Target: Plasmid stabilization system, from the Bacteroidota/Chlorobiota group.

Target sequence: MSRKVFLSKTAEKKLDKLFKYLITEWSVKVKTDFVEKLDSSLEIIKKQPEIFPESKKGEGLKKCVITKQTILYYRYNSKRINIVTLFDTRQNPKKLDKEI

Starting nanobody (VHH), numbered sequentially along the chain: DVQLVESGGGLVQPGGSLRLSCAASGFSSFIRSTGWFRQAPGKEREFIGAIRVLDGSTYYAVSEKGRFTISRDNSKNTLYLQMNSLRPEDTAVYYCAASYLELPNLENPNYVDYWGQGTLVTVSS

A model of the two together, with the target as the first chain:
């Protein structure tokens, strides 16, 4: 039985904004490619949530690089994976503090 | 590999009822909405309505008059469209759709990430 995945409100809003941006400013193909990477990363997290590096930004906070531009932050326990946020690596790192 | 497979289409008389099913497989945890469109011959795809995966809340096209009901069985990952009081103008190919975006974004077909192949509903005496 695999862990249930929950998205925070912040993560939901960021996904909507990012997907709309990719579709409108690039293409549906670019958005689809990103989704494939996101899904692949999530499958790894569900099976082995411990393997990705811990972030110094918070206790128990893990980070998973999705693309050069996007890092997924999550926490987990024996039953759940909580997606905390997605962070654009080109933004000021201090903005991440408001999201964790 | 996300797949959406519609079933339940066919020939039905005016005033009749029909329930369409959409079996979904391979849904990621990031799919947030799923719903129904239809396309009558010579017309563009028309949004009917959708359901939020998280809590099952529904959203219907402004033009929808309450003859159609959307529901979802989470244990079978299956979306349903109950159609009542069918009329000849309901004749169309009905498509299941899914999106990584929240409602109401699914109403815009450009934001649909996955489409089924469609099932034909013909309403004729």
């Amino acid at each position: 039985m695999s862990r249930k995945v929950f998205l925070s409100k912040t993560a939901e809003k960021k996904l909507d904004k990012l997907f709309k941006y990719l579709i409108t400013e690039w293409s549906v193909k670019v958005k689809t490619d990103f989704v494939e990477k996101l899904d692949s990363s999530l499958e790894i997290i569900k099976k082995q949530p411990e393997i990705f590096p811990e972030s110094k930004k918070g206790e128990g906070l893990k980070k998973c690089v999705i693309t050069k531009q996007t890092i997924l932050y999550y926490r987990y326990n024996s039953k759940r994976i909580n997606i905390v946020t997605l962070f654009d690596t080109r933004q000021n790192p201090k903005k991440l503090d408001k999201e964790i | 590999d996300v797949q959406l497979v519609e079933s339940g289409g066919g020939l039905v008389q005016p005033g009749g009822s029909l329930r369409l099913s959409c079996a979904a497989s391979g849904f990621s945890s990031f799919i947030r909405s799923t719903g129904w469109f239809r396309q009558a011959p010579g017309k563009e795809r028309e949004f009917i309505g959708a359901i939020r995966v998280l809590d099952g809340s529904t959203y219907y096209a402004v033009s929808e008059k309450g003859r159609f009901t959307i529901s979802r069985d989470n244990s079978k990952n299956t979306l349903y469209l109950q159609m009542n009081s069918l009329r000849p103008e309901d004749t169309a190919v009905y498509y299941c759709a899914a999106s990584y975006l929240e409602l109401p974004n699914l109403e815009n077909p450009n934001y649909v990430d996955y489409w089924g192949q469609g099932t034909l509903v013909t309403v004729s005496s």

All structures and shifts in binding described here are computed predictions, and none is confirmed by measurement.

## Variant 1: Y100I

With Y100I in CDR3, the binder is predicted to bind the target far less readily. The original tyrosine rests against target F19 and V35 and hydrogen bonds to target D39. The variant yields no reliable pose, but a short, branched isoleucine cannot make that bond and may fit this helical surface poorly. The starting design remains the template, the best design so far.

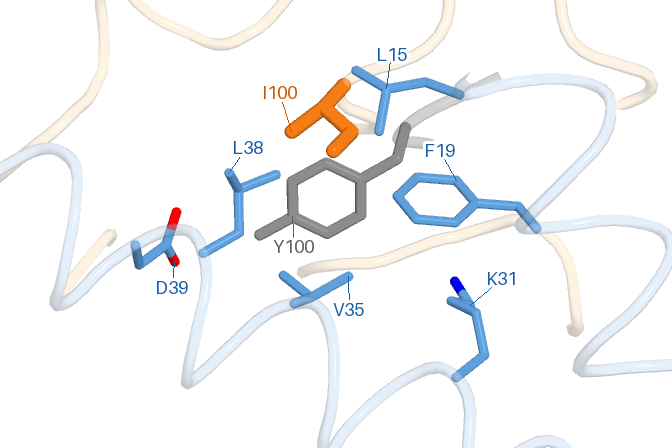
Y100I near target F19, V35 and D39, with the old side chain gray, the new one orange and target residues blue. Only one of the repeated predictions is pictured each time, with dashes for its possible hydrogen bonds; the text goes by what most predictions agree on, which may be fewer bonds.

## Variant 2: R32D

For the R32D variant, the predicted affinity declines sharply. In the template, this CDR1 arginine lies against target E12 and forms a salt bridge with target D16. Aspartate would put a negative charge beside both acids, so repulsion is a likely cause, although there is no dependable structure to show it. The template keeps R32.

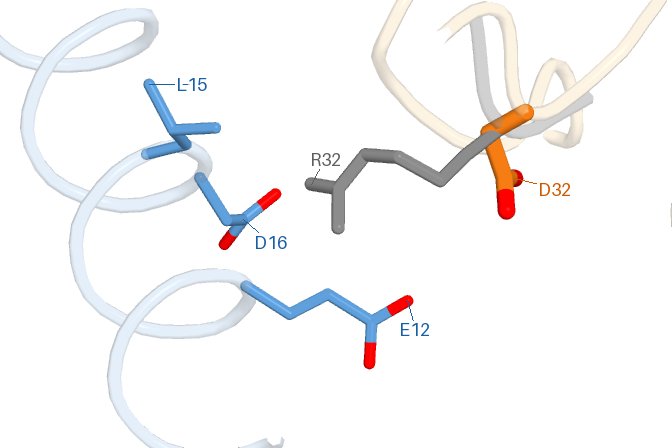
R32D beside target E12, L15 and D16.

## Variant 3: S28D

Put simply, S28D is expected to make the binder stick much less tightly. Binder S28, in CDR1, hydrogen bonds to target D39. The variant cannot be placed with confidence, but exchanging a hydroxyl for a carboxylate plausibly turns that bond into a repulsion between like charges. Serine stays.

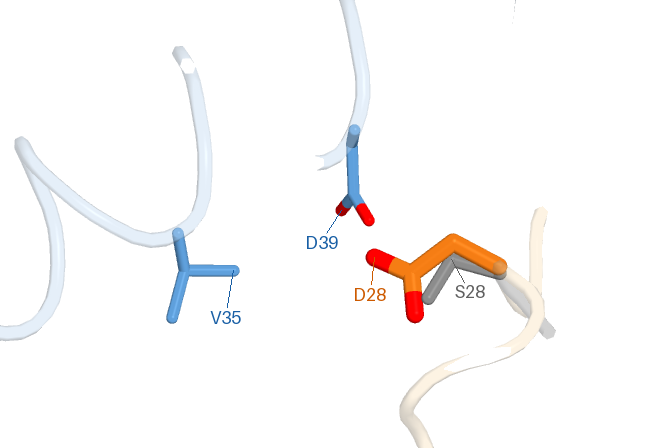
S28D near target V35 and D39, with the variant laid onto the earlier design's pose.

## Variant 4: Y100H

Y100H, compared with the template, produces tighter predicted binding. Histidine keeps a ring against target F19 and V35, and hydrogen bonds to target K31 where tyrosine reached D39. The binder shifts, so its S29 loses contact with target V5 and its F30 with target L7. The smaller ring and new polar partner may suit the site well enough to outweigh those losses. Y100H is carried forward.

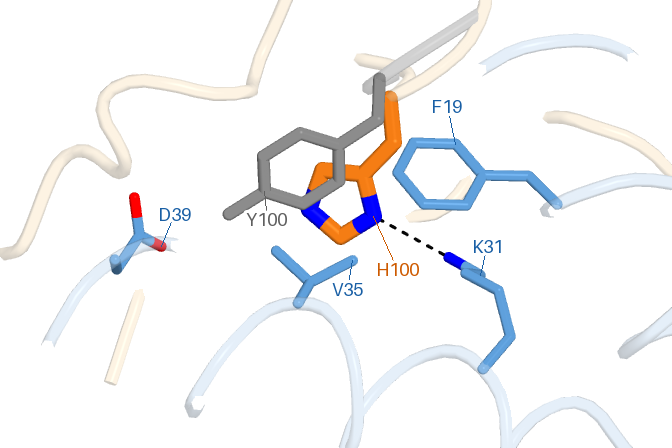
Y100H among target F19, K31, V35 and D39.

## Variant 5: S29V

Carrying S29V, the binder is predicted to bind far more readily. Serine at this CDR1 position only grazes target D39 and L42. With valine the pose adjusts, and the side chain settles against V5 and L7 on a target strand. Covering these nonpolar residues with another nonpolar group probably accounts for the gain. The template now holds S29V+Y100H.

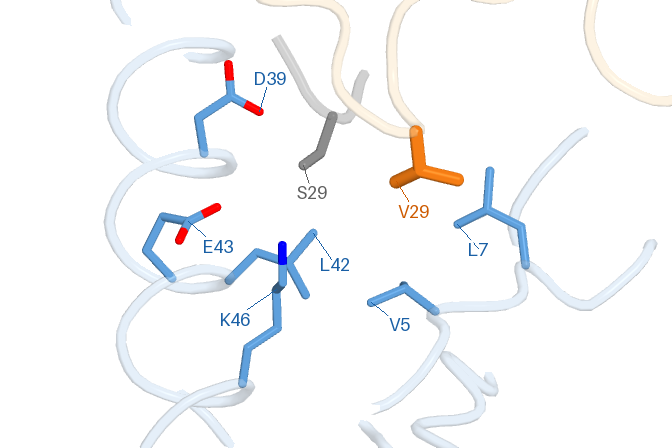
S29V with target V5, L7, D39 and L42.

## Variant 6: H100Y

For the H100Y variant, which restores the starting residue, the computed affinity declines. Both rings meet target F19 and V35, but the hydrogen bond moves from target K31 back to D39. Binder F30 gains contact with target L7 and I83, while binder R32 loses its salt bridge to target D16. Histidine is thus preferred with either serine or valine at binder position 29, and it stays.

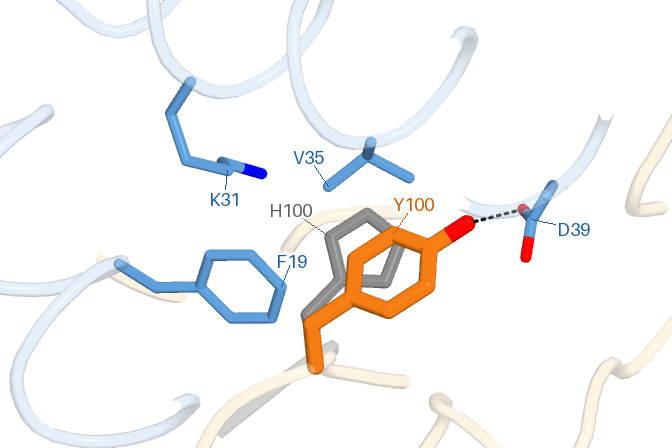
H100Y among target F19, K31, V35 and D39.

## Variant 7: N105Q

N105Q makes the binder stick less tightly in the prediction. The CDR3 asparagine hydrogen bonds to target K20, whereas glutamine, one methylene longer, hardly meets it. Target D16 also loses its contact with binder L101 and its backbone hydrogen bond with binder E102, suggesting that the extra length unsettles the neighboring loop. The change is dropped.

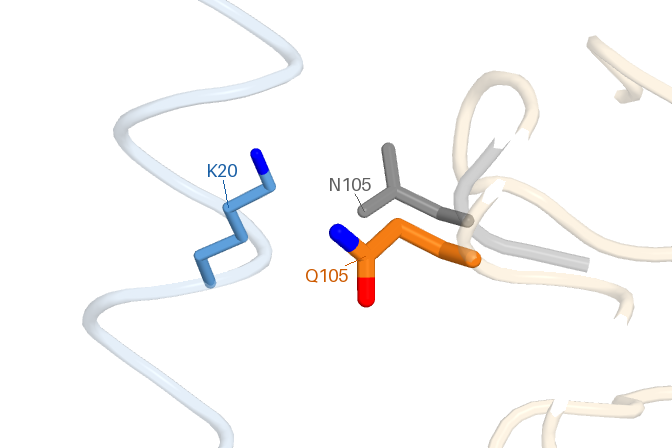
N105Q beside target K20.

## Variant 8: R32H

Relative to the template, R32H produces far looser predicted binding. Arginine contacts target E12 and pairs with target D16, while the histidine variant has no trustworthy pose. Histidine is shorter and mostly uncharged at neutral pH, so it probably lacks the reach and charge that suit this acidic patch. R32 is retained.

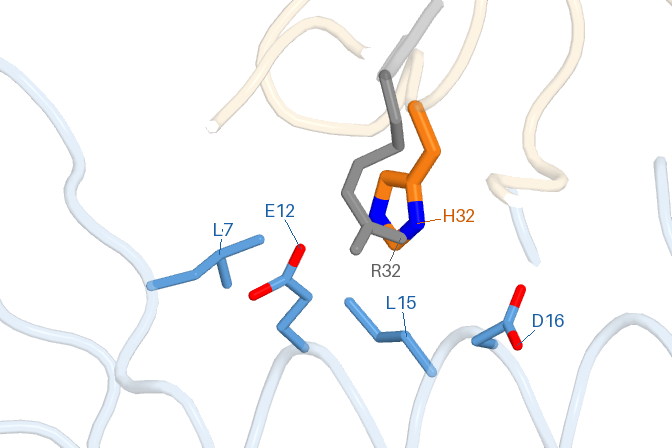
R32H near target L7, E12, L15 and D16.

## Variant 9: F30N

With F30N, the binder is expected to bind much less readily. The CDR1 phenylalanine nestles among target L15, L38 and L42. The variant adopts a different pose, in which asparagine merely brushes target D39. A small polar amide is a poor partner for a cluster of leucines, which suggests that the ring serves as a hydrophobic anchor. The template keeps F30.

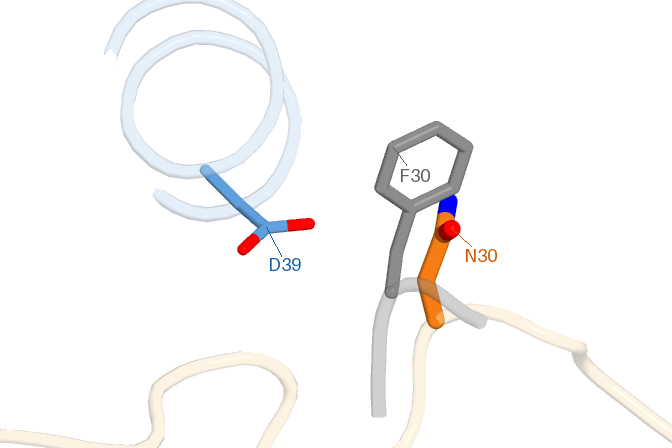
F30N near target D39, with the old binder laid onto the new pose.

## Variant 10: H100W

For the H100W variant, the modelled affinity falls steeply. Histidine fits against target F19 and V35 while bonding to target K31, and no reliable arrangement emerges for tryptophan. Its fused rings may be too bulky for a site that accepts the single ring of histidine or tyrosine. The template is unchanged.

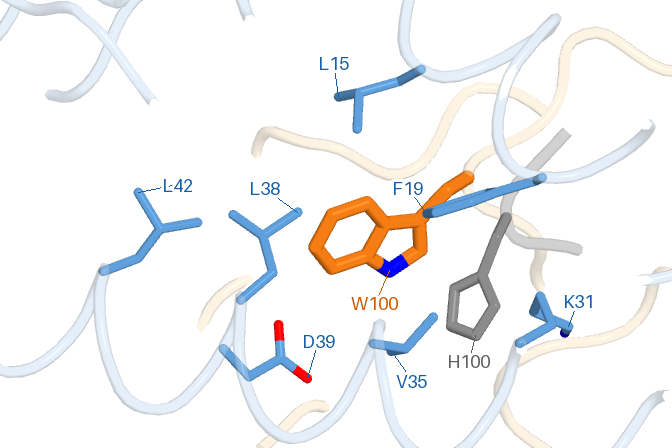
H100W among target F19, K31, V35 and L38.

## Variant 11: H100A

H100A is predicted to make the binder hold the target far less tightly. Alanine still touches target F19 and V35 but cannot hydrogen bond to target K31. As the pose shifts, binder R52 loses a salt bridge to target E12, and binder L101 leaves target D16 and K20. New contacts from binder F30 to target I83, and from binder D113 to target T32 and V35, apparently do not compensate. H100 stays.

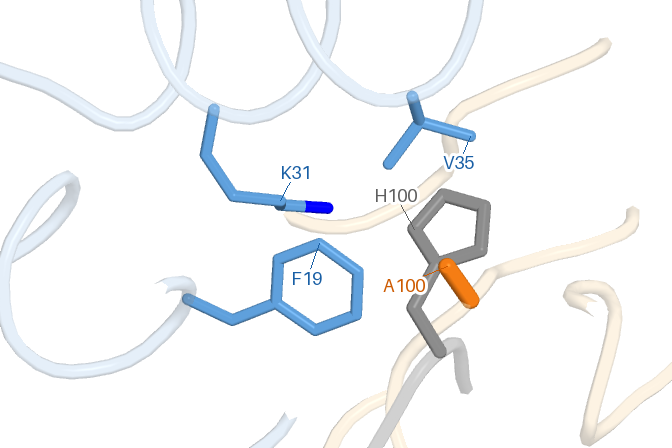
H100A beside target F19, K31 and V35.

## Variant 12: L54S

L54S in CDR2, set against the template, produces tighter computed binding. Leucine and serine both make only glancing contact with target E12. Elsewhere, the salt bridges from binder R32 to target D16 and from binder R52 to target E12 disappear, as does the contact of binder L101 with target D16. These contacts do not explain the gain, though serine may be better suited to an exposed edge. The template becomes S29V+L54S+Y100H.

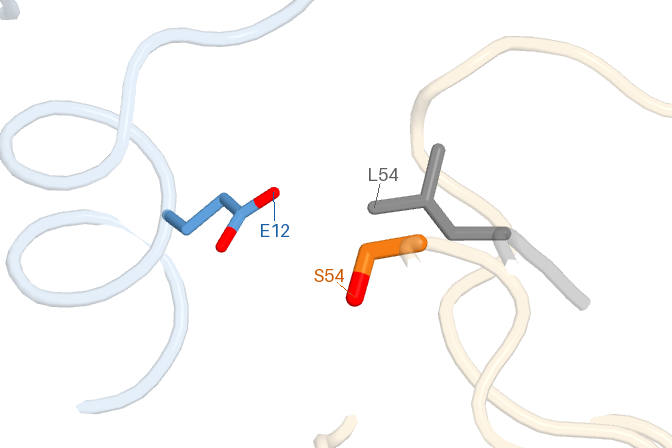
L54S beside target E12.

## Variant 13: N105S

With N105S, the binder is predicted to bind more readily. In the current template, the asparagine leans on target K20 without the earlier hydrogen bond, and serine scarcely reaches that lysine. No new contact accounts for the result. Together with N105Q, it suggests that a shorter side chain is easier to accommodate here. N105S joins the template.

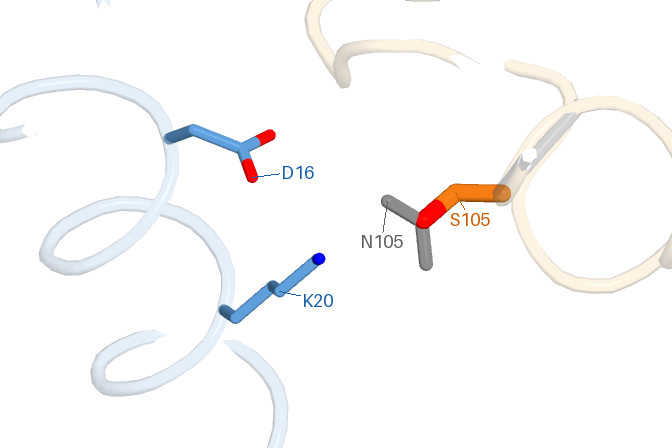
N105S near target D16 and K20.

## Variant 14: H100W

For H100W on the updated template, the predicted affinity again drops sharply. The change removes the histidine that contacts target F19, V35 and K31, and the binder's placement becomes uncertain. Serines at binder positions 54 and 105 do not rescue tryptophan, consistent with a local limit on size. Histidine is kept.

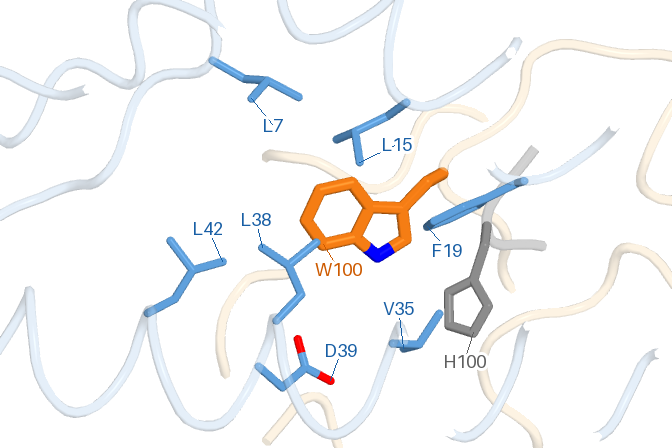
H100W with target L15, F19, V35, L38 and D39.

## Variant 15: R32Y

In short, R32Y is expected to make the binder stick far less tightly. In this template, arginine lies along target L7 and E12, and its salt bridge is now to E12. Tyrosine gives no convincing pose. As with aspartate and histidine, the likely problem is the loss of a long, flexible, positively charged side chain. R32 remains.

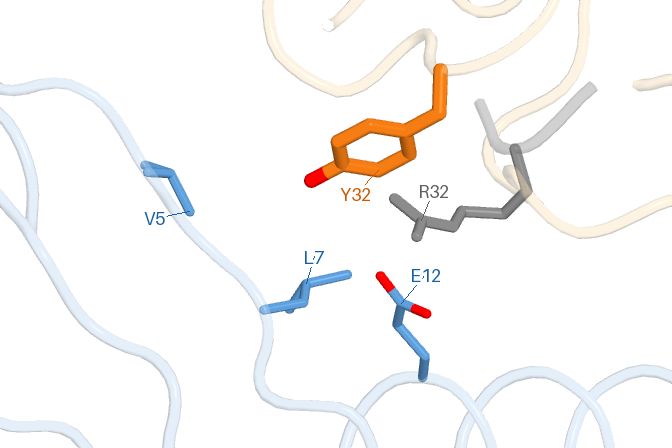
R32Y near target V5, L7 and E12.

## Variant 16: L101F

L101F in CDR3, compared with the template, produces much looser modelled binding. Leucine sits against target F19 and K20, and phenylalanine keeps both while adding target I23. Binder F30 gains target I83, and the salt bridge of binder R32 switches from target E12 to D16. The contacts offer no clear reason for so large a loss, though the rigid ring may fit less comfortably. The change is not kept.

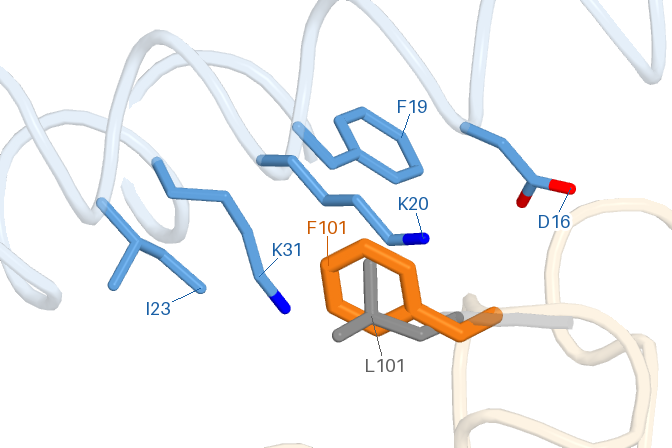
L101F among target D16, F19, K20 and I23.

## Variant 17: L101R

Carrying L101R, the binder is predicted to bind far less readily. The leucine that meets target F19 and K20 is gone, and the variant has no well-defined pose. Arginine would bring a positive charge near that lysine and, like phenylalanine, may be too large for the space. The template keeps L101.

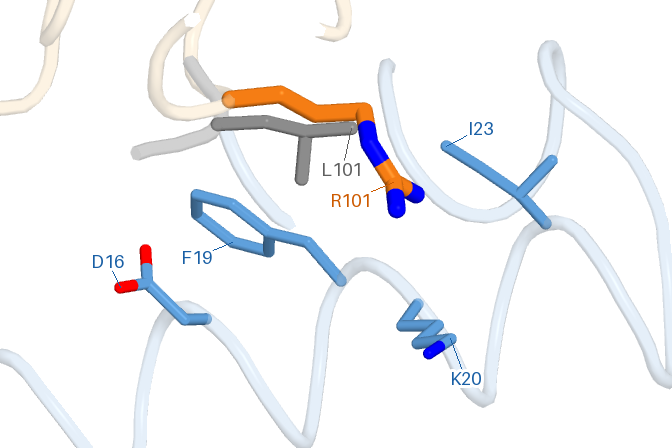
L101R among target D16, F19, K20 and I23.

## Variant 18: V29S

For the V29S variant, a return to the starting residue, the computed affinity declines steeply. Valine covers target V5 and L7, whereas with serine the binder cannot be positioned reliably. This mirrors S29V and suggests that the nonpolar contact still matters after the later changes. V29 stays.

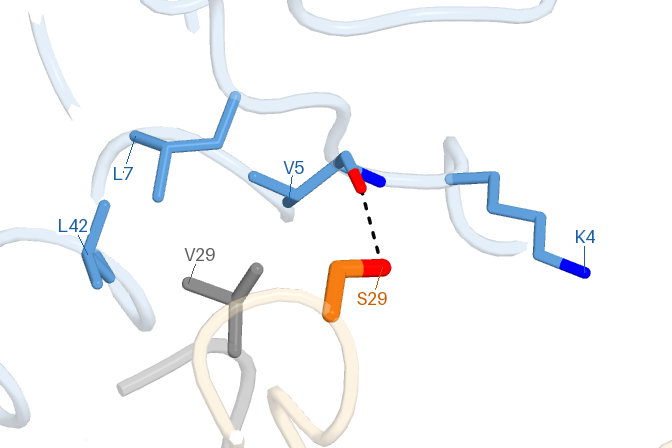
V29S near target K4, V5, L7 and L42.

## Overall best design

The best design carries S29V+L54S+Y100H+N105S. It is predicted to bind far better than the start, and its interface is modelled with confidence.

Final sequence: DVQLVESGGGLVQPGGSLRLSCAASGFSVFIRSTGWFRQAPGKEREFIGAIRVSDGSTYYAVSEKGRFTISRDNSKNTLYLQMNSLRPEDTAVYYCAASHLELPSLENPNYVDYWGQGTLVTVSS

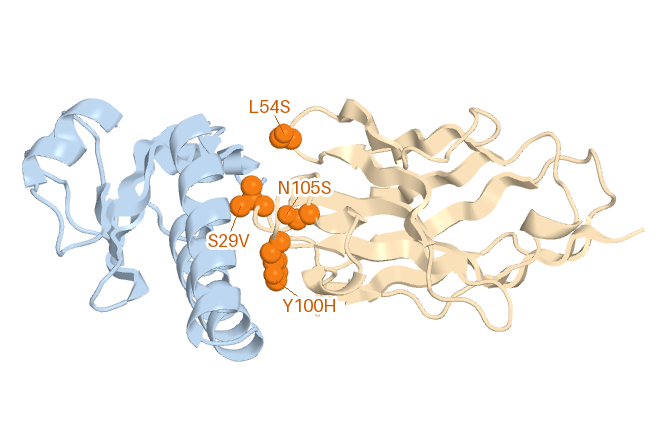
The whole final complex, with the target pale blue, the binder pale orange and the side chains that differ from the start as orange spheres.

## What this target wants from a binder

In CDR1, the predictions favor two hydrophobic residues flanked by polar ones. Binder V29 covers target V5 and L7, and binder F30 sits among target L15, L38 and L42. On either side, the hydroxyl of binder S28 bonds to target D39, and binder R32 offers a long, positive side chain to target E12 or D16.

In CDR3, they favor a compact, hydrogen-bonding ring at position 100, where histidine serves target F19, V35 and K31 and ranks above tyrosine. Position 101 does best with a medium aliphatic residue, leucine, against target F19 and K20. Binder E102, Y111 and D113 contact target D16, I23 and K31 respectively, but no variant tests them. At the margins, small polar serines are preferred at binder positions 54 and 105, for reasons the contacts leave open.

The predictions argue against acidic residues at binder positions 28 and 32, loss of the positive charge at 32, and small polar residues at 29 or 30. They also disfavor alanine, isoleucine or tryptophan at 100, glutamine at 105, and larger side chains at 101, even one that touches more of the target.